The site on this catechol O-methyltransferase from Pinidae poses a problem of mixed chemistry. Its helices carry several glutamates and an arginine among leucines, while its loops combine glycines and prolines with larger hydrophobic residues. A binder has to cover the nonpolar surface while replacing the water it strips from polar groups.

Target sequence: MFPQILSRLWSYFVFLCSKKARLTGQSPDGREIALLQYVLKNAEKGNAEAVLGAIDDYTRRVWLMNIGKEAGSILESAVQRCNPRLALELGTYCGYSAIKIASKMAKPESKLISLEMNPANCNVAKAMKEHAGHATKVEIVEGTLSDSLEELCEILEDEGVPYFDFIFMDHSKQSYLSDFMLLKERGMIGKGTVIVANNVGMDFFNYLRINLEELETEEHKCSAEYLSLLPSTVTVSTYKADLPIFIST

The binder was a 124-residue nanobody (VHH), and in its starting form it could not be placed reliably on the target.

Starting sequence: QVQLQESGGGLVQPGGSLRLSCAASGFFFNNYIMSWVRQAPGEGREWVSDITPFGIPAFYADSVKGRFTIARDNVKNTLYLLMDSLKSDDTAVYYCARTKKSKPSSDLRDLDHWGQGTQVTVSS

The predicted pose of the binder on its target:
């Protein structure tokens, strides 16, 4: 217990002291690659629960940017209730939440599109999802949302759906509102779309609380993760608005 | 298959008005920026207007600003061009087109699907 806590505290300190890691999502000590190697050694191929368990075991001694237990349960419940055909994740990292989402999607043709801007994290996540048995169910797309809009349009056409049923936001908190607006502007959010925002930032949170006709939102207060100093909020929102009809002047 | 079908062209006197329509099918209309392009006799194709999926913003060539209005109906999957104060210089075949880019662009190479066109003739 104490040795693992001290090891995890040290690894969190190393992350905090690296400006590059905070900006890029890639730690200076290679922990993401080491995590993959640990999972490949300690989890049965094709067993998503074993992969998630191995990741959880590793994080007892090494801090990672994974979704916490409480927030993860809220996410899984939201996926199950929504039962999405096509889901979008913003912020893949090592693929932990992508595997959680994919494992709770019950429809046979269901698919998760997961965006990650860091190429090294994309490579880890691709191997992670493959080992978890989600090689075809999860598609990792390298880029930000704005970089990926053309590819996302093509994916929507290929999957035969006009917009995403489910969206998970777990990237830069400063980008949640602008990325929500971009998805909405591009018609990629429709009536019934469920949007889960992990550790929601103030600007998007204020938007959700003000725009009650557009979105119906559940607020879930989560206890601080073991090394986090502040509690966080997960929002689960359902989009209620129809697409507007415009005559431009 | 992607289909764009223009209608509403015809003969009109200078100062007159027309409304062009473009019926879209075979794709998720609401996800795409839509464009009008025209081709006058003996000239190359000229970009006229773009409209984003939500209809804001809309963009216009300088030659038509204040006279033309682009609109879209995302329920009926229809693109419109409302043309007022028509001039002889507006005589052209008008094409509906879909952009392959994620951002508005007057570059015609960004247009991946075109309609057959509708003739507009402004003549006294």
């Amino acid at each position: 217990m104490f040795p693992q806590i001290l090891s995890r505290l040290w690894s969190y300190f190393v992350f905090l002291c690296s400006k590059k890691a905070r900006l890029t999502g890639q730690s200076p000590d290679g922990r993401e690659i080491a995590l993959l190697q640990y999972v490949l050694k300690n989890a049965e191929k094709g067993n998503a629960e074993a992969v998630l368990g191995a990741i959880d075991d590793y994080t007892r001694r090494v801090w990672l940017m994974n979704i916490g237990k409480e927030a993860g349960s809220i996410l899984e419940s939201a996926v199950q209730r929504c039962n999405p055909r096509l889901a979008l994740e913003l912020g893949t990292y090592c693929g932990y939440s992508a595997i959680k989402i994919a494992s709770k999607m019950a429809k046979p043709e269901s698919k998760l599109i997961s965006l990650e801007m860091n190429p090294a994290n994309c490579n880890v996540a691709k191997a992670m999802k493959e080992h978890a048995g989600h090689a075809t169910k999860v598609e990792i797309v390298e880029g930000t949302l704005s970089d990926s809009l053309e590819e996302l349009c093509e994916i929507l056409e290929d999957e035969g759906v006009p917009y995403f049923d489910f969206i998970f936001m777990d990237h830069s908190k400063q980008s949640y509102l602008s990325d929500f607006m971009l998805l909405k502007e591009r018609g990629m959010i429709g009536k019934g779309t469920v949007i889960v925002a992990n550790n929601v930032g103030m600007d998007f949170f204020n938007y959700l609380r003000i725009n009650l006709e557009e979105l119906e939102t559940e607020e879930h207060k989560c206890s601080a993760e073991y090394l986090s100093l502040l509690p966080s909020t997960v929002t689960v929102s359902t989009y209620k608005a129809d697409l507007p009809i415009f005559i431009s002047t | 298959q992607v289909q764009l079908q223009e209608s509403g062209g015809g003969l009109v006197q200078p100062g007159g008005s027309l409304r062009l329509s473009c019926a879209a099918s075979g794709f998720f209309f609401n996800n795409y920026i839509m464009s009008w392009v025209r081709q006058a006799p003996g000239e190359g194709r000229e970009w006229v207007s773009d409209i984003t999926p939500f209809g804001i913003p809309a963009f216009y060539a300088d030659s038509v600003k204040g006279r033309f209005t682009i609109a879209r109906d995302n329920v009926k999957n229809t693109l419109y061009l409302l043309m007022d104060s028509l001039k002889s210089d507006d005589t052209a075949v008008y094409y509906c087109a879909r952009t392959k880019k994620s951002k508005p662009s007057s570059d015609l190479r960004d247009l991946d699907h075109w309609g057959q066109g509708t003739q507009v003739t402004v003549s006294s």

Residues are numbered sequentially along each chain, without an antibody numbering scheme. All structures and binding outcomes here were computed, and none was measured in an experiment.

## Round 1: F27L and I33L

Leucine replaced both Phe27 and Ile33 in the binder's CDR1, neither of which had assignable contacts. The pair was computed to be unfavorable relative to the starting design. The variant also lacked a dependable pose, so no contacts explained the decline.

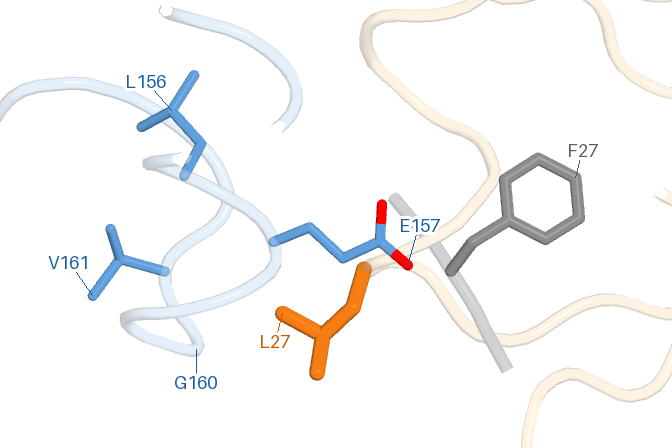
F27L near target Leu156, Glu157, Gly160 and Val161, with the old side chain in gray, the new one in orange and target residues in blue. The close-ups each come from a single predicted structure, whose polar contacts are dashed; the discussion ignores those that don't recur across predictions.

## Round 2: N30K and Y32A

Binder Asn30 became lysine and Tyr32 became alanine, again with no known partners for the old residues. This variant was expected to be a weaker binder than the start. Its placement stayed uncertain, and the effects of adding a charge and removing a ring could not be separated.

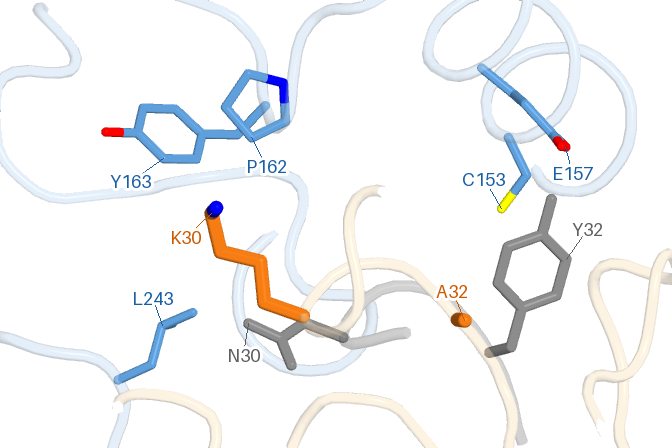
N30K and Y32A with target Cys153, Glu157, Pro162, Tyr163 and Leu243.

## Round 3: F27R

Binder Phe27, still without defined contacts, was changed to arginine. The edit was computed to be unfavorable, leaving the starting design as the current lead. No clear pose emerged, which suggested that a positive charge here was not enough to engage the acidic site.

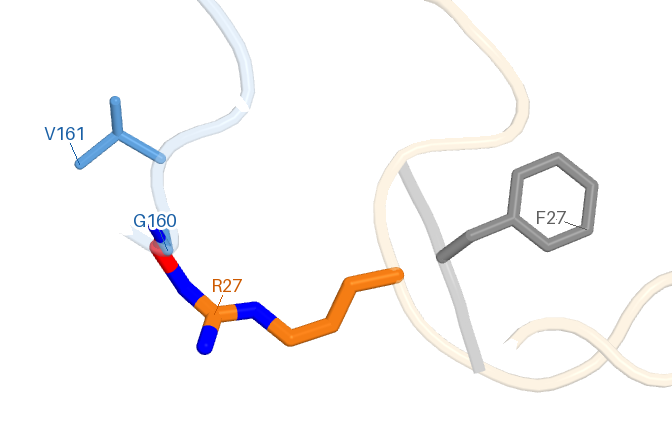
F27R beside target Gly160 and Val161, with the old binder laid onto the new pose.

## Round 4: N30Q

Binder Asn30, which had no established partner, was lengthened by one methylene to glutamine. The result was expected to be a far stronger binder and became the current lead.

The complex now had a well-defined pose, in which Gln30 rested against target Pro162 and Leu243 and hydrogen-bonded to the backbone of target Gly187. The extra carbon probably let the amide reach that backbone while the stem of the side chain covered nonpolar surface.

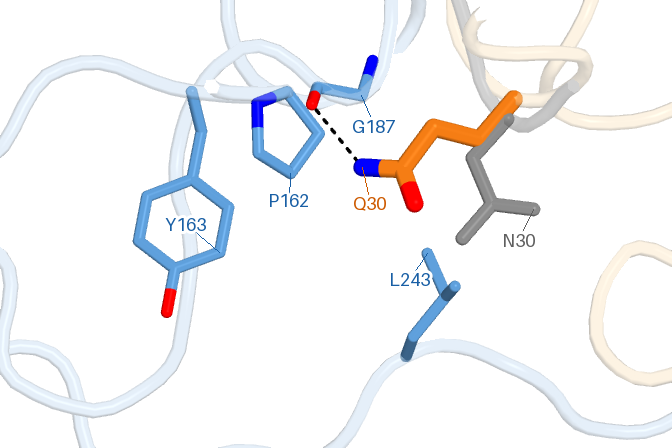
N30Q with target Pro162, Tyr163, Gly187 and Leu243.

## Round 5: F27N and N31K

Binder Phe27, which grazed target Glu157, became asparagine, and Asn31 became lysine. The Asn31 side chain had hydrogen-bonded to the backbone of target Pro162, Arg186 and Gly187, and its own backbone to Arg186.

Together the edits were computed to be highly unfavorable, and the pose became unreliable. Asn31 had more to lose and was the likelier cause, although this round did not isolate it.

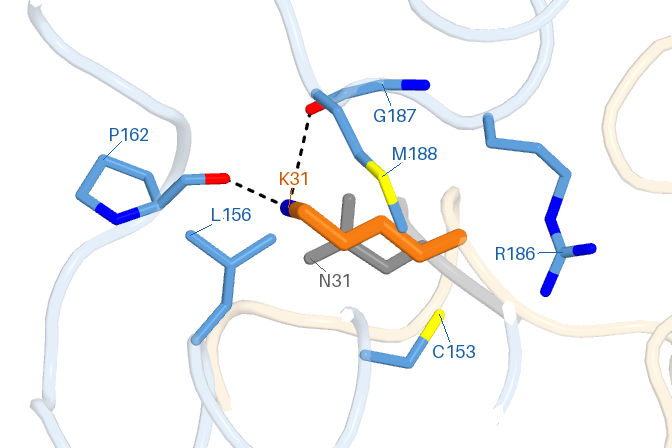
N31K among target Cys153, Leu156, Pro162, Arg186, Gly187 and Met188.

## Round 6: Q30W

Tryptophan replaced binder Gln30, the partner of target Pro162, Leu243 and Gly187. A much weaker binder was expected, with no trustworthy placement. An indole can pack well against proline, but here it was probably too bulky and rigid to reproduce glutamine's fit and hydrogen bond.

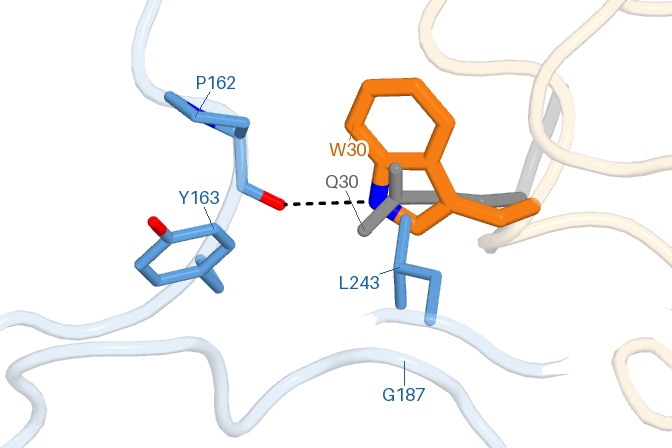
Q30W with target Pro162, Tyr163, Gly187 and Leu243.

## Round 7: I33W

Binder Ile33, in marginal contact with target Arg186, was enlarged to tryptophan. The change was computed to be about neutral and was not kept. Trp33 likewise only brushed Arg186, so its bulk apparently covered little more of the target. The backbone of binder Lys100 gained a hydrogen bond to Arg186, without a net benefit.

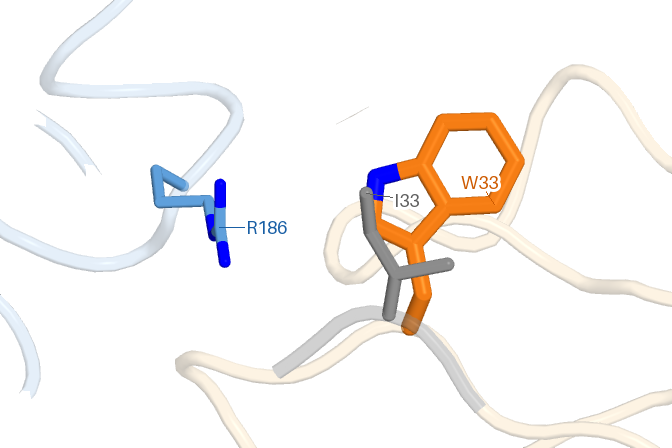
I33W beside target Arg186.

## Round 8: F54S

In the binder's CDR2, serine replaced Phe54, which lay against target Glu185 and Pro244 and shared a backbone-to-backbone hydrogen bond with Glu185. Predicted binding was essentially unchanged, and the current lead stood. Ser54 kept the bond and the packing with Glu185 but lost Pro244, suggesting that the aromatic ring contributed little overall.

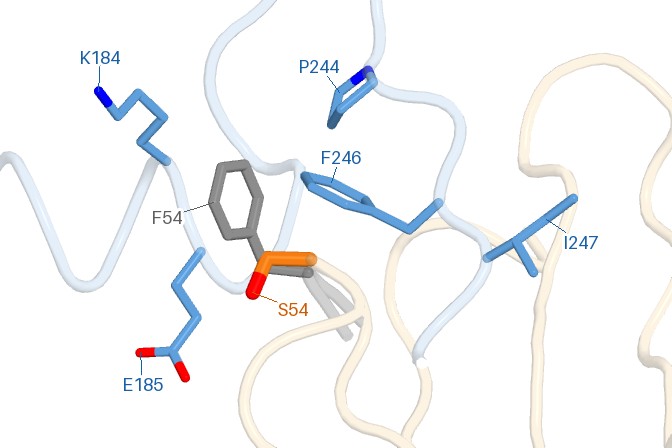
F54S with target Lys184, Glu185, Pro244, Phe246 and Ile247.

## Round 9: N31E

Glutamate replaced binder Asn31, whose amide bonded to the target backbone at Pro162, Arg186 and Gly187. This edit alone was computed to be strongly unfavorable, and the nanobody lost its defined position. Asparagine probably donated hydrogen bonds to backbone carbonyls. A carboxylate cannot do that, and glutamate's extra length may also have fitted poorly.

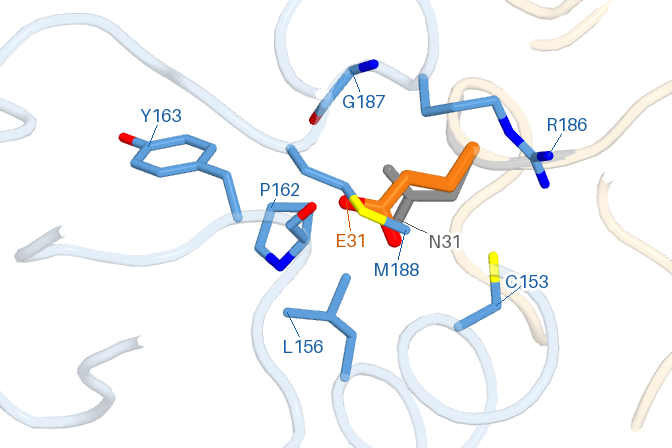
N31E laid onto the earlier design's pose, among target residues including Pro162, Arg186 and Gly187.

## Round 10: G26L and I33Q

Binder Gly26 became leucine and Ile33 became glutamine. The old residues had only skimmed target Glu157 and Arg186, respectively. The variant was expected to bind about as well as the current lead and was set aside.

Neither new residue held a consistent contact, and the backbone bond from binder Lys100 to target Arg186 reappeared. Both positions seemed peripheral to the interface.

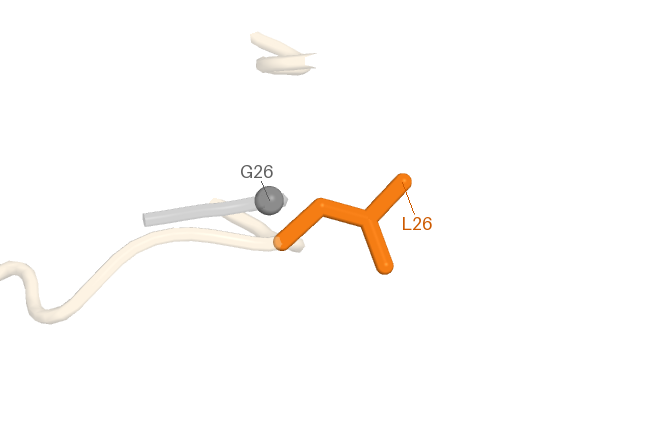
G26L, with no target residue close enough to be drawn.

## Round 11: Q30G

Glycine removed the side chain of binder Gln30, which touched target Pro162 and Leu243 and bonded to Gly187. The variant was expected to be a far weaker binder and had no settled pose. With asparagine and tryptophan also well behind glutamine, the position appeared to need a particular combination of reach, slimness and polarity.

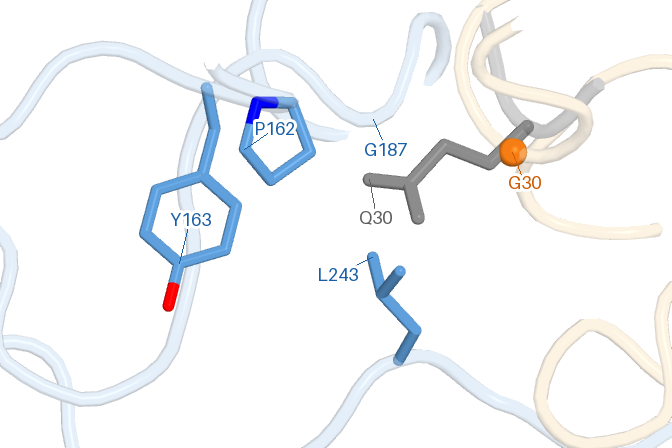
Q30G with target Pro162, Tyr163, Gly187 and Leu243.

## Round 12: F54G and I56S

Binder Phe54, which contacted target Glu185 and Pro244, became glycine, while Ile56, which had no persistent contact, became serine. The combination was computed to be favorable, and both edits joined N30Q in the current lead.

Gly54 retained the backbone-to-backbone bond with Glu185, and that target residue gained hydrogen bonds from binder Thr52 and the backbones of Gly54 and Ser56. In the binder's framework, Ala71 now met target Ser248, and Asn74 formed a main-chain bond with target Ile245. Smaller residues may have let CDR2 settle around the glutamate, whose carboxylate suits backbone NH donors. Neither edit was tested alone, so the credit belonged to the pair.

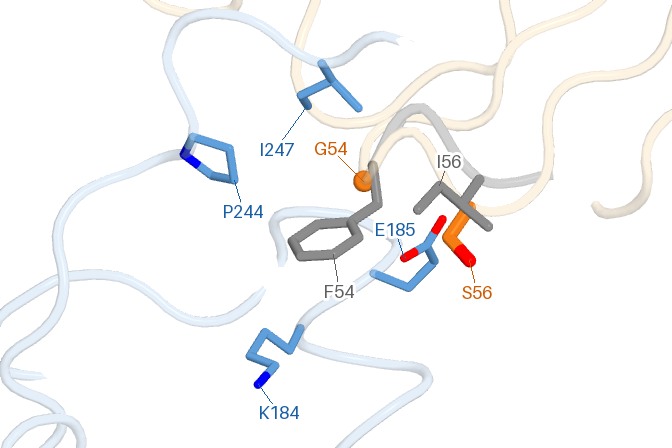
F54G and I56S with target Lys184, Glu185, Pro244 and Ile247.

## Round 13: P57G

Glycine replaced binder Pro57, which lightly touched target Glu185. This variant was expected to be a stronger binder, and it became the current lead.

Gly57 made no lasting contact itself, but neighboring Ser56 added a side-chain hydrogen bond to Glu185. Releasing proline's backbone constraint plausibly helped the serine turn toward the carboxylate. The gain came despite the loss of binder Tyr60's hydrogen bond to target Thr249, binder Ala71's packing against target Ser248 and binder Arg72's main-chain bond with target Ile247.

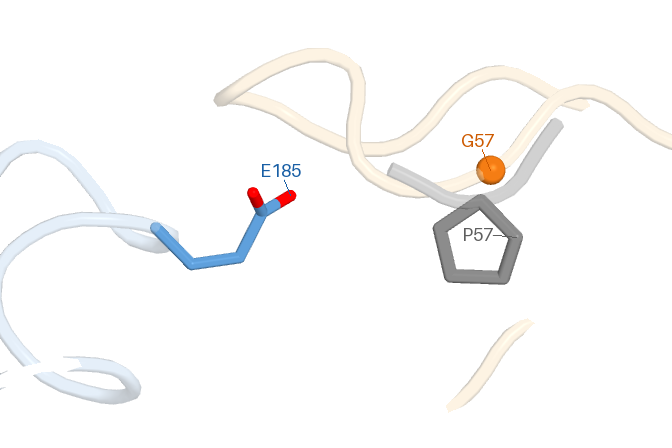
P57G beside target Glu185.

## Round 14: N31D

Binder Asn31, still bonded to the backbone of target Pro162, Arg186 and Gly187, became aspartate. The edit was computed to be very unfavorable and left no credible pose. Because aspartate is nearly the same size as asparagine, length alone was unlikely to explain the earlier glutamate result. Both acids probably suffered from putting a negative charge where a hydrogen-bond donor was needed.

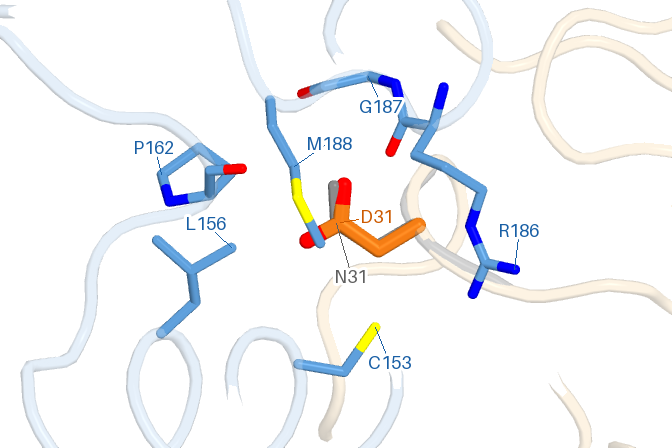
N31D laid onto the earlier design's pose, among target residues including Pro162, Arg186 and Gly187.

## Round 15: G26H

Histidine replaced binder Gly26, at the fringe of target Glu157. The computed effect was negligible, so glycine stayed. His26 made the same glancing contact, consistent with a position that had room for a side chain but little for it to grip.

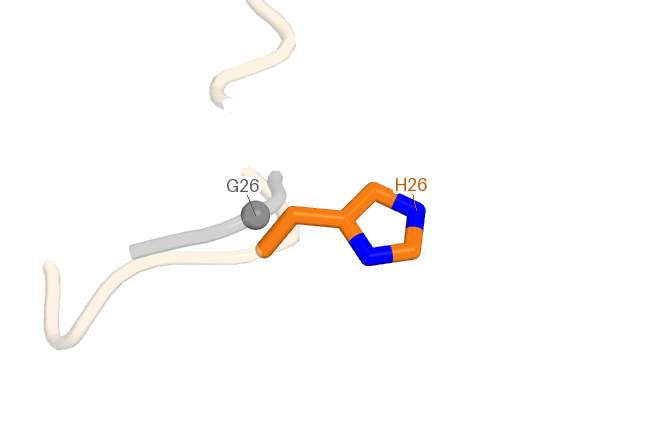
G26H, with no target residue near enough to be shown.

## Round 16: N31Y and S56N

Tyrosine replaced binder Asn31, the partner of target Pro162, Arg186 and Gly187. Asparagine replaced binder Ser56, which held target Glu185 through both backbone and side chain. The result was expected to be a much weaker binder, and its contacts could not be assigned. The other edits at position 31 made the large tyrosine a likely cause, but S56N may also have contributed.

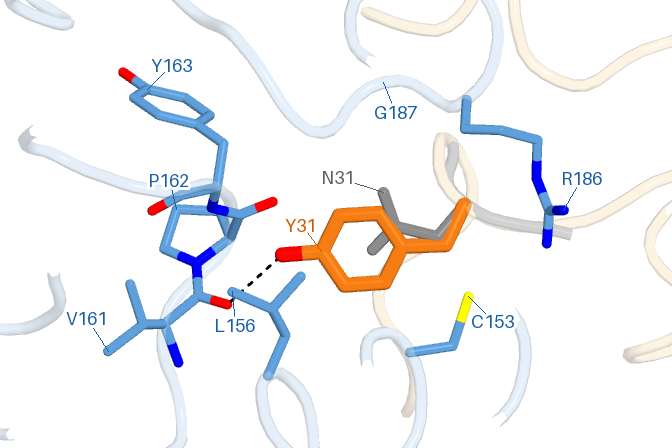
N31Y among target residues including Cys153, Leu156, Pro162, Arg186 and Gly187.

## Round 17: P53K

Binder Pro53, which sat against target Arg186, became lysine. The substitution was computed to be strongly unfavorable, and the current lead was retained. With no reliable pose, the cause remained uncertain. Lysine may have been repelled by the arginine, or the loop may have needed proline's shape.

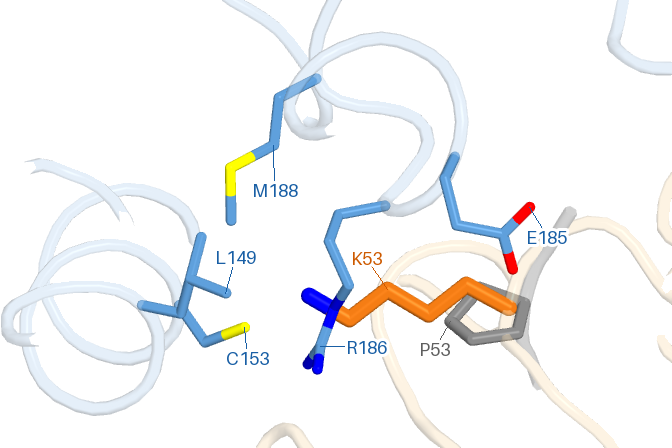
P53K laid onto the earlier design's pose, with target Leu149, Cys153, Glu185, Arg186 and Met188.

## The final design and its interface

The best design overall came from round 13 and carried N30Q, F54G, I56S and P57G. It was expected to be a far stronger binder than the start, and its interface was predicted with confidence.

Final sequence: QVQLQESGGGLVQPGGSLRLSCAASGFFFQNYIMSWVRQAPGEGREWVSDITPGGSGAFYADSVKGRFTIARDNVKNTLYLLMDSLKSDDTAVYYCARTKKSKPSSDLRDLDHWGQGTQVTVSS

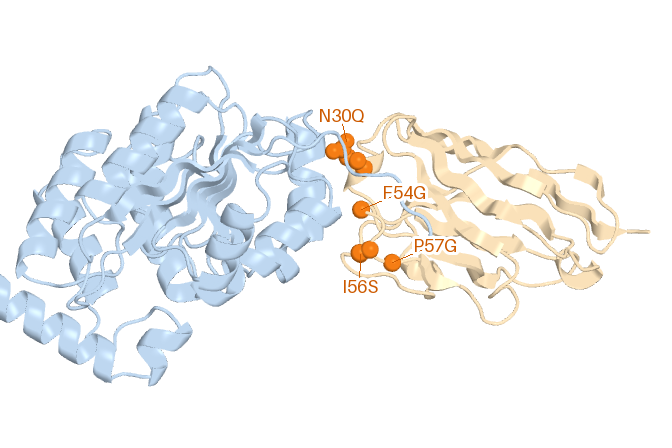
The whole final complex, with the target in pale blue, the binder in pale orange and side chains that differ from the start as orange spheres.

Several unedited binder residues helped form the modelled interface. Phe28 covered target Leu156, Glu157, Gly160, Val161 and Pro162, and Tyr32 lay against target Cys153 and Glu157, hydrogen-bonding to the latter. In CDR3, Lys100 formed a salt bridge with target Glu154, the backbones of Lys101 and Ser102 bonded to target Arg186, and Ser102 touched target Leu149. Framework Arg72 leaned on target Phe246. None was edited alone, so the case for aromatics at 28 and 32 and a positive charge at 100 rested on contacts.

Above all, the predictions favored neutral amides in CDR1 that could bond to the target backbone: glutamine at binder position 30 and asparagine at 31. In CDR2 they favored proline at 53 against target Arg186, with Thr52, Gly54, Ser56 and Gly57 forming a compact, flexible loop that offered donors to target Glu185. Extra bulk at binder positions 26 and 33 brought no predicted benefit. The changes to avoid were asparagine, glycine or tryptophan at 30, lysine at 53 and an acid at 31, where lysine and tyrosine, tried only alongside other edits, were probably poor choices too.